# Mutations in a nanobody modelled against a putative pterin-4-alpha-carbinolamine dehydratase

Target, from *Corynebacterium tapiri*: MPPRLRGMTAEDLGAFEEVDGLLVADFETTDFNQGVKFVVAIGEAADKADHHPDVLLAYNSVTVTLKSHDVDAITSRDHRMARTITELHSAL

Starting nanobody (VHH): QVQLVETGGGLVQPGGSLRLSCTASGFTFSDSIMTWYRQAPGKQRELVAVILSINNMTNYTDSVRGRFTISRDNTKNMVYLQMNSLKPEDTAVYYCNVLGNESWGQGTQVTVSS

Folding the sequences together gives this model.
């Protein structure tokens, strides 16, 4: 069992959870247009990082899934993108 | 190599206004998502406003929406925060940043007090 280390082994995933080798978050939004604005911000951040999530836009939620396509594993790029997306949601 | 210099803070009375400026260098400014954060004493730094490079689309936290306006000037590599209807709760050190960057400037102090 690995030792618990404060901030060393588990990066802050924000709103994301690890599920079956993916990082997944379901973000609440107030209306569809707020979700559209969130998706636009996600898109710009993803292109700049060259690391792209799958995004599902629904009536009052945006579901985001992160994985690394070149390896079948979660990487530090996934963690950084998860923090970025969580932060973007906080300013909707 | 990212450098951020915040200016424009000061002491104002409730209901007053301030305009913060941020000079940025060390990255391609026109392609960046620019942000303002604030940190009140004893609290964690929080995102306040964001402006995208695409369409200059902006968004804000609920506590400042309608009172604060983020804007940018890509010709001068500057981002601004116009703060109107200031409240004591807005007292904090304000920081600009480019989204995803983990280093910070010195910030600029805003104090709203009678």
């Amino acid at each position: 069992m690995p030792p618990r280390l404060r901030g060393m082994t588990a990066e802050d995933l924000g709103a994301f959870e690890e599920v079956d080798g993916l990082l997944v978050a379901d973000f609440e939004t107030t209306d569809f247009n707020q979700g559209v604005k969130f998706v636009v911000a996600i898109g710009e951040a993803a292109d700049k990082a060259d690391h792209h999530p799958d995004v599902l836009l629904a009536y009052n939620s945006v579901t985001v899934t992160l994985k690394s396509h070149d390896v079948d594993a979660i990487t530090s790029r996934d963690h950084r993108m998860a923090r970025t997306i969580t932060e973007l949601h906080s300013a909707l | 190599q990212v450098q951020l210099v915040e200016t424009g803070g000061g002491l104002v009375q409730p209901g007053g206004s301030l305009r913060l400026s941020c000079t940025a260098s060390g990255f391609t400014f026109s392609d960046s998502i620019m942000t303002w954060y604030r940190q009140a004493p004893g609290k964690q730094r929080e995102l306040v406003a964001v402006i995208l490079s695409i369409n200059n689309m902006t968004n804000y936290t609920d506590s400042v929406r309608g009172r604060f306006t983020i804007s940018r000037d890509n010709t001068k590599n500057m981002v601004y925060l116009q703060m109107n209807s200031l409240k004591p709760e807005d007292t904090a050190v304000y920081y600009c940043n480019v989204l995803g960057n983990e280093s910070w400037g010195q910030g600029t102090q805003v104090t709203v007090s009678s």

The site considered here comprises the target's helical residues K37, V40, A41, E44, A45, K48, T84, E87, L88 and S90, and its loop residues A91 and L92. Numbering is sequential along each chain and follows no antibody scheme. All structures and effects on binding come from computation, and none from experiment.

Each round mutates the incumbent, the best design so far. The first incumbent is the starting nanobody, which cannot be placed on the target with confidence.

## Round 1: I33L

Carrying I33L in CDR1, the nanobody is predicted to attach less firmly. The mutation preserves size and hydrophobicity but moves the side-chain branch away from the backbone. Neither design docks reliably, so contacts cannot explain the loss, and I33 stays.

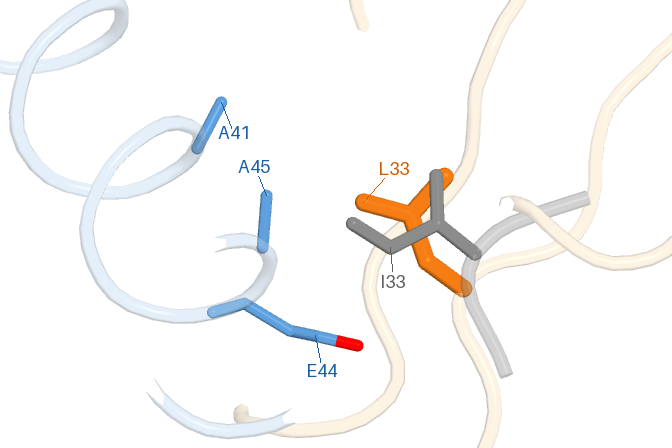
I33L near target A41, E44 and A45, with the old side chain gray, the new one orange and target residues blue. Throughout, dashed lines are the polar contacts of just the one model drawn; some don't hold up in repeat predictions, and the text doesn't count them.

## Round 2: D31I/V50E/S53Y

D31I/V50E/S53Y gives a looser predicted binder than the incumbent. It removes an acid from CDR1 and adds an acid and an aromatic ring to CDR2. The binding mode remains uncertain, and the set is dropped.

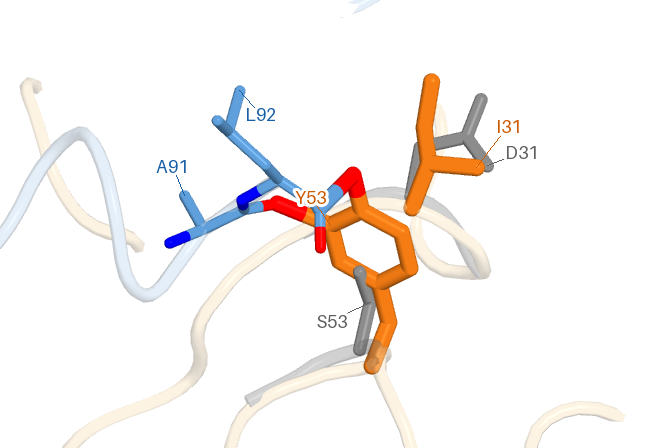
S53Y and D31I with target A91 and L92, the old binder laid onto the new pose.

## Round 3: L52G/S53N/N59G

In the model, L52G/S53N/N59G seems to hurt binding. The glycines strip side chains from CDR2 and may make it more flexible, but there is no dependable complex in which to check this. The incumbent stands.

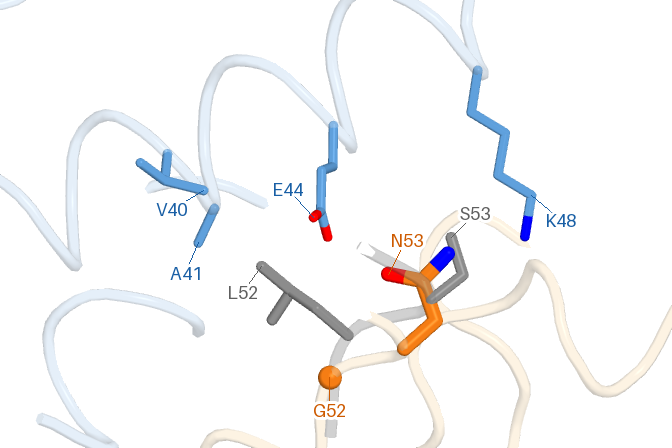
L52G and S53N near target V40, A41, E44 and K48.

## Round 4: I33K/L52S/N59I

With I33K/L52S/N59I, attachment is expected to weaken. Hydrophobic side chains in CDR1 and CDR2 become charged or polar, while position 59 turns hydrophobic. Placement is still unresolved, and none of the mutations is kept.

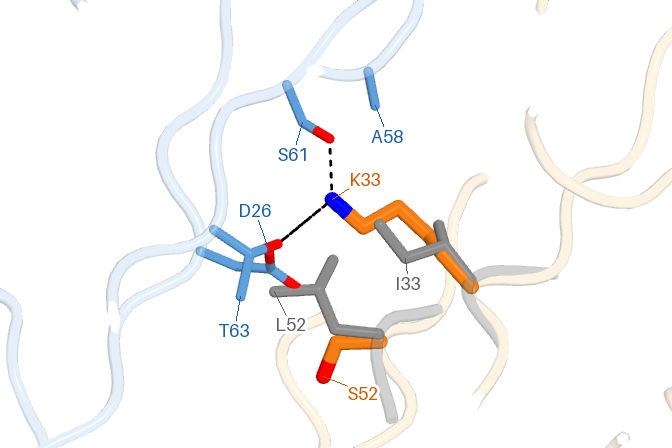
I33K and L52S with target D26, A58, S61 and T63, the old binder laid onto the new pose.

## Round 5: L52I

L52I alone yields a looser computed binder. This CDR2 position may be sensitive to shape as well as hydrophobicity, although no trustworthy contacts support that inference. L52 is retained.

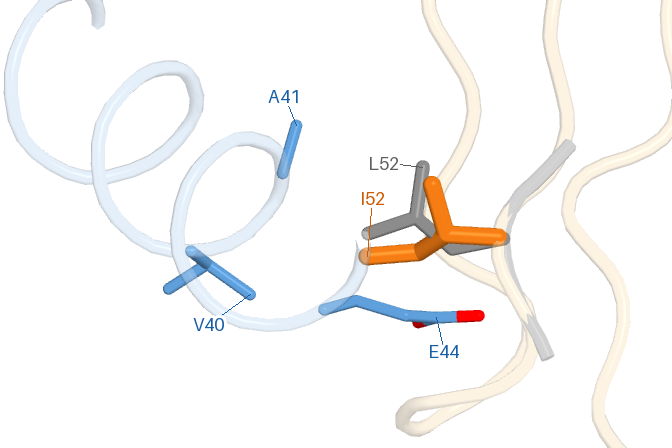
L52I near target V40, A41 and E44.

## Round 6: D31A/S32E/N59G

D31A/S32E/N59G appears to help predicted binding greatly, and the variant becomes the incumbent. A well-defined complex now emerges. In CDR1, E32 forms a salt bridge with target K48, and A31 grazes target E44. In CDR2, G59 lightly contacts target A91 and L92.

Pairing an acid with K48 and removing one near E44 both make electrostatic sense, but the gain cannot be assigned to any single mutation.

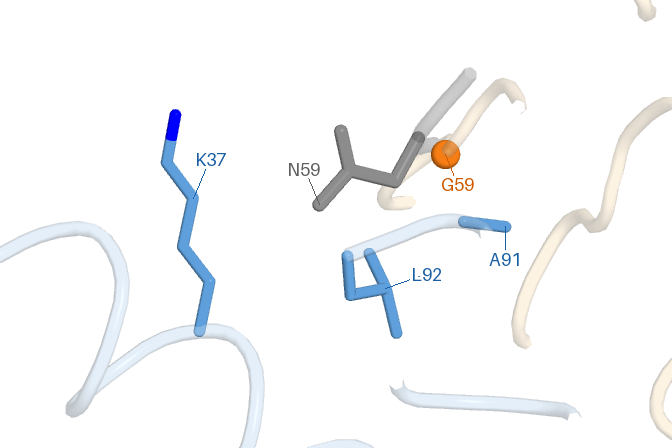
N59G near target K37, A91 and L92.

## Round 7: S53L/N55S/M57R

Carrying S53L/N55S/M57R, the nanobody is predicted to hold far less firmly. In the incumbent's CDR2, S53 hydrogen-bonds to target E44 through backbone and side chain, N55 brushes target V40, and M57 rests against target K37 and L92.

Leucine lacks serine's hydroxyl, and arginine would bring positive charge close to K37. Either could explain why the variant no longer docks convincingly. It is discarded.

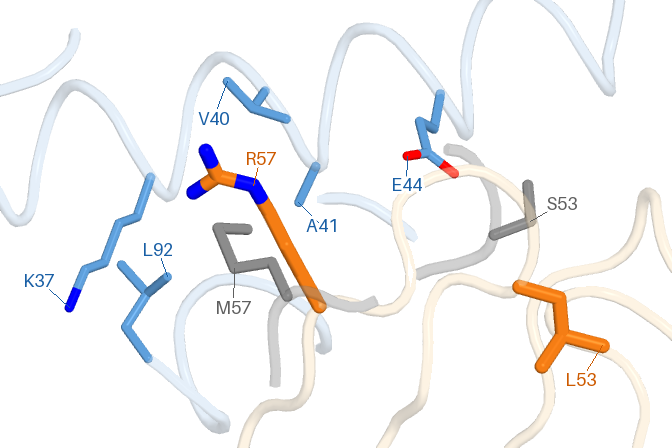
M57R and S53L near target K37, V40, A41, E44 and L92.

## Round 8: V50I/L52P/S53N

V50I/L52P/S53N makes a much looser predicted binder and is rejected. Beforehand, V50 only skims target L88 and A91, while L52 lies against target V40, A41 and E44. Afterwards, no reliable placement is found. Proline may distort CDR2 and forfeit the leucine's packing, and asparagine may not reproduce serine's fit to E44.

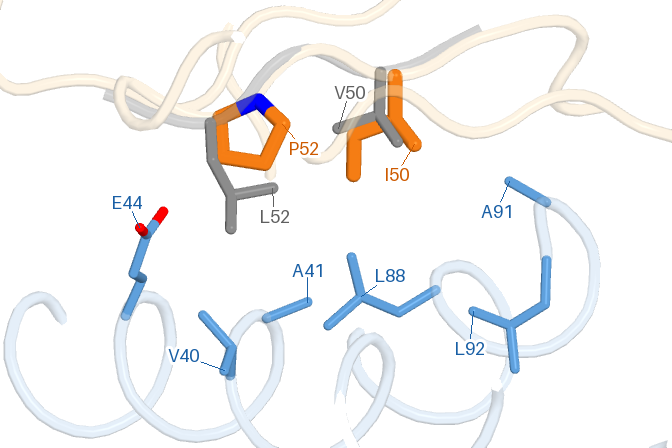
L52P and V50I near target V40, A41, E44, L88, A91 and L92.

## Round 9: A31D/V50Y/G59N

A31D/V50Y/G59N seems to help computed binding and is carried forward. Positions 31 and 59 return to their starting residues, with D31 just reaching target E44 and K48. Where valine made marginal contact, Y50 nestles against target A41, L88 and A91 and hydrogen-bonds to the L88 backbone. The restored N59 hydrogen-bonds to target K37 and leans on target L92.

Elsewhere, binder L47 gains packing with A91, the T58 backbone bonds to K37, and R65 bonds to the L92 backbone. Binder M57 loses its packing with L92, and T61 its packing with target S90. Tyrosine plausibly suits this hydrophobic patch with an accessible backbone, though its contribution is not isolated.

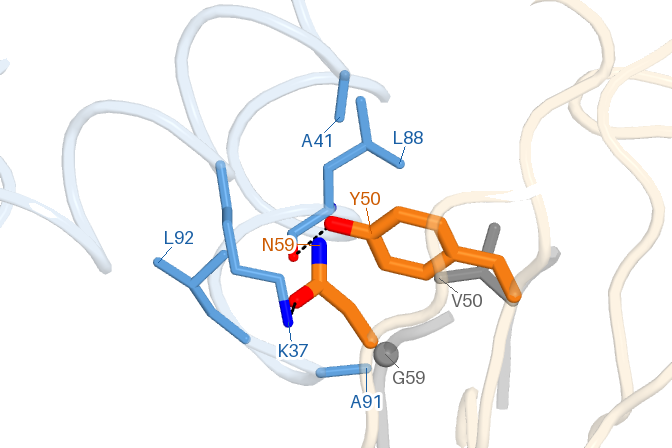
V50Y and G59N near target K37, A41, L88, A91 and L92.

## Round 10: L52W

With L52W, modelled attachment is far weaker. Leucine fits against target V40, A41 and E44, whereas the tryptophan variant has no credible docked position. The indole is probably too bulky to sit so close to the helix. L52 stays.

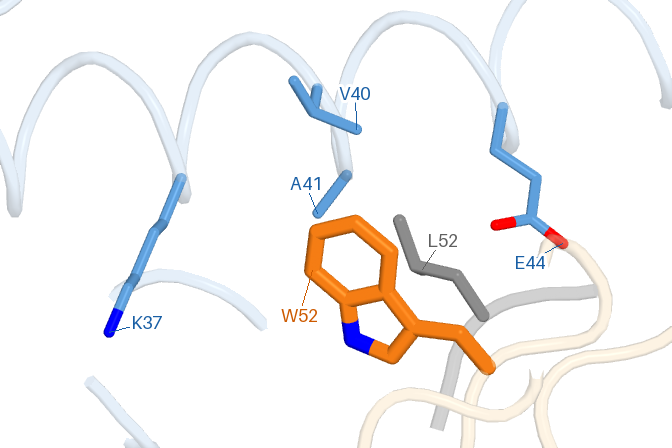
L52W near target K37, V40, A41 and E44.

## Round 11: L52K/S53R/L99I

L52K/S53R/L99I gives a much looser predicted binder. It alters the CDR2 residues that meet target V40, A41 and E44, along with CDR3's L99, which contacts target T84 and L88. The complex becomes uncertain. Although positive charges might seem suited to E44, these long side chains probably cannot replace the compact fit of leucine and serine. The incumbent is unchanged.

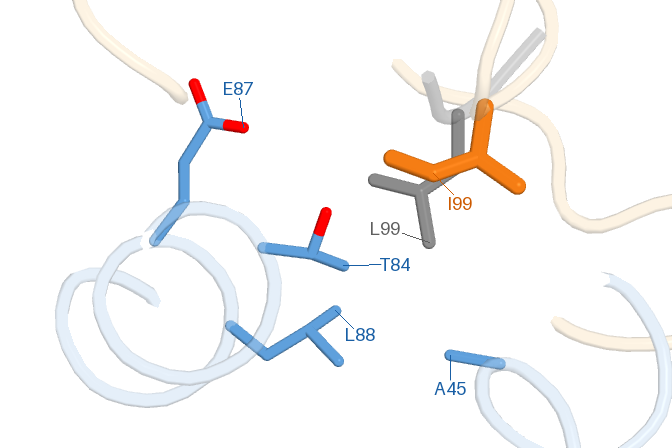
L99I with target A45, T84, E87 and L88, the variant laid onto the earlier design's pose.

## Round 12: S53P/T58K/L99I

S53P/T58K/L99I appears to hurt predicted binding and is not kept. K58 preserves the backbone hydrogen bond to target K37, and I99 still sits against target T84 and L88. P53 touches target E44 but, lacking a hydroxyl and an amide hydrogen, cannot bond to it as serine does. The backbone bond from binder I54 to E44 also disappears, making this disrupted network the likeliest cause.

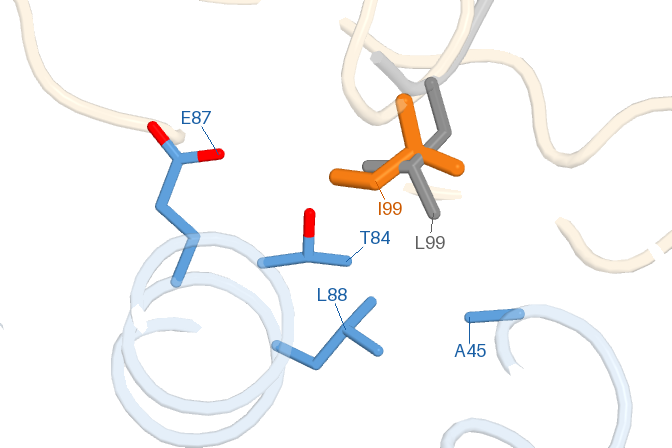
L99I near target A45, T84, E87 and L88.

## Round 13: E32S/Y50V/N55D

Carrying E32S/Y50V/N55D, the nanobody is expected to attach far less firmly. S32 trades the salt bridge with target K48 for slight contact with E44 and K48. V50 gives up tyrosine's packing and its bond to the target L88 backbone, only skimming L88 and A91. D55 loses asparagine's faint contact with target V40. Any of these could contribute, and the set is dropped.

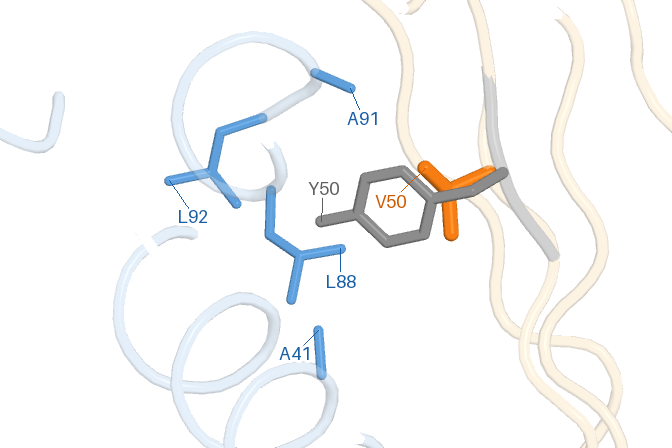
Y50V near target A41, L88, A91 and L92.

## Round 14: E32N

E32N produces a tighter predicted binder and becomes the incumbent. The salt bridge with target K48 is lost, and N32 only brushes E44 and K48, so the contacts do not explain the gain. A neutral amide may avoid repulsion from E44. The bridge is evidently dispensable in the model, so its loss alone is unlikely to account for round 13.

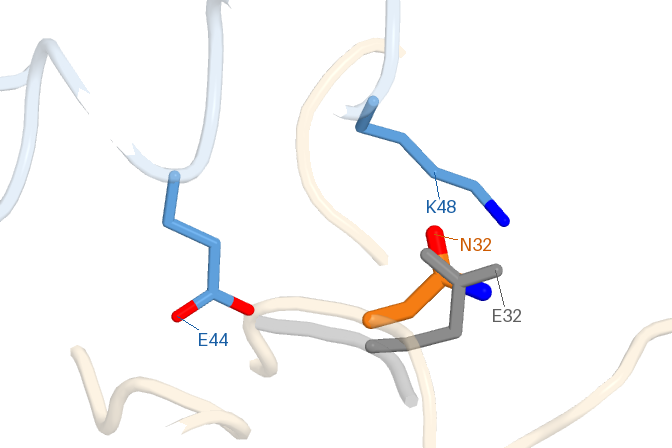
E32N near target E44 and K48.

## Round 15: D31I/Y50R/I54H

In the model, D31I/Y50R/I54H seems to hurt binding severely. D31 lies at the edge of the interface, but Y50 covers target A41, L88 and A91, and I54 both packs against target E44 and bonds to it through its backbone. The variant cannot be reliably positioned, possibly because arginine puts charge on a hydrophobic patch. It is rejected.

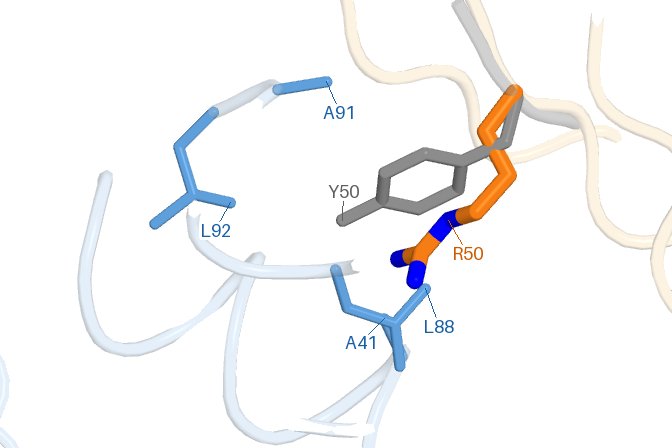
Y50R with target A41, L88, A91 and L92, the variant laid onto the earlier design's pose.

## Round 16: Y50W/L52W/E102Y

With Y50W/L52W/E102Y, predicted attachment is far weaker, and the incumbent stands. E102, in CDR3, has no persistent target contact beforehand, whereas Y50 and L52 both pack closely against the site. No convincing complex remains. L52W could suffice, given round 10, so the other mutations cannot be judged separately.

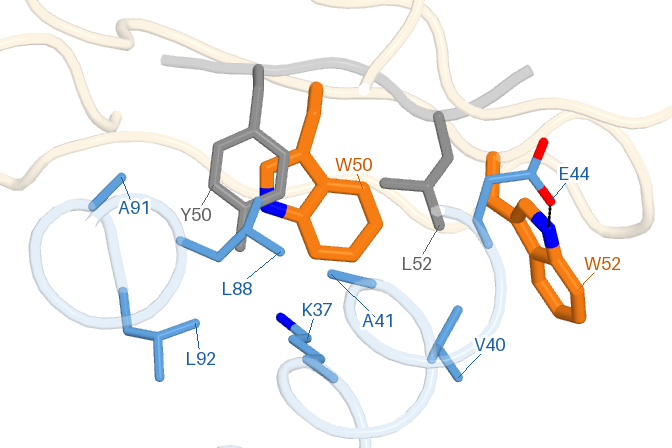
Y50W and L52W near target K37, V40, A41, E44, L88, A91 and L92.

## Final design

The best design comes from round 14 and differs from the start by S32N/V50Y. It has a confidently modelled interface and far better predicted binding.

Final sequence: QVQLVETGGGLVQPGGSLRLSCTASGFTFSDNIMTWYRQAPGKQRELVAYILSINNMTNYTDSVRGRFTISRDNTKNMVYLQMNSLKPEDTAVYYCNVLGNESWGQGTQVTVSS

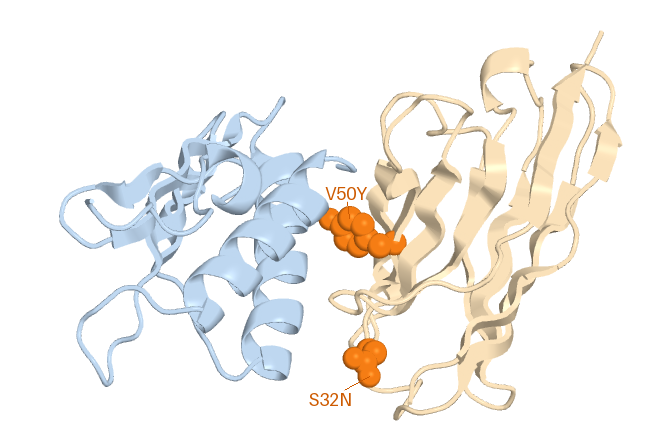
The final complex, with the target pale blue, the binder pale orange and side chains that differ from the start as orange spheres.

## What this target wants from a binder

The predictions favor an interface centred on CDR2. At binder position 50, they favor tyrosine, which covers target A41, L88 and A91 and bonds to the L88 backbone. At 52, they favor leucine against target V40, A41 and E44, with even isoleucine faring worse in the starting design. Target E44 takes hydrogen bonds from the S53 hydroxyl and the S53 and I54 backbone, suggesting a need for a small polar residue at 53. At 32, neutral asparagine is preferred to glutamate.

Around this core, M57 lies against target K37 and V40, while the T58 backbone and N59 bond to K37, and N59 also meets L92. I33 packs against target E44, and L99 against target T84 and L88. The framework contributes too: Y37 bonds to target E87, L47 contacts E87 and A91, Y60 and T61 engage A91, and R65 bonds to the L92 backbone. Most of these supporting positions are not tested individually.

The predictions argue against tryptophan at 52. Less certainly, since the mutations come in combinations, they disfavor charged residues at 50 or 52, proline at 52 or 53, and large side chains at 53. Overall, they favor close hydrophobic fit and preserved hydrogen bonding over added charge pairs.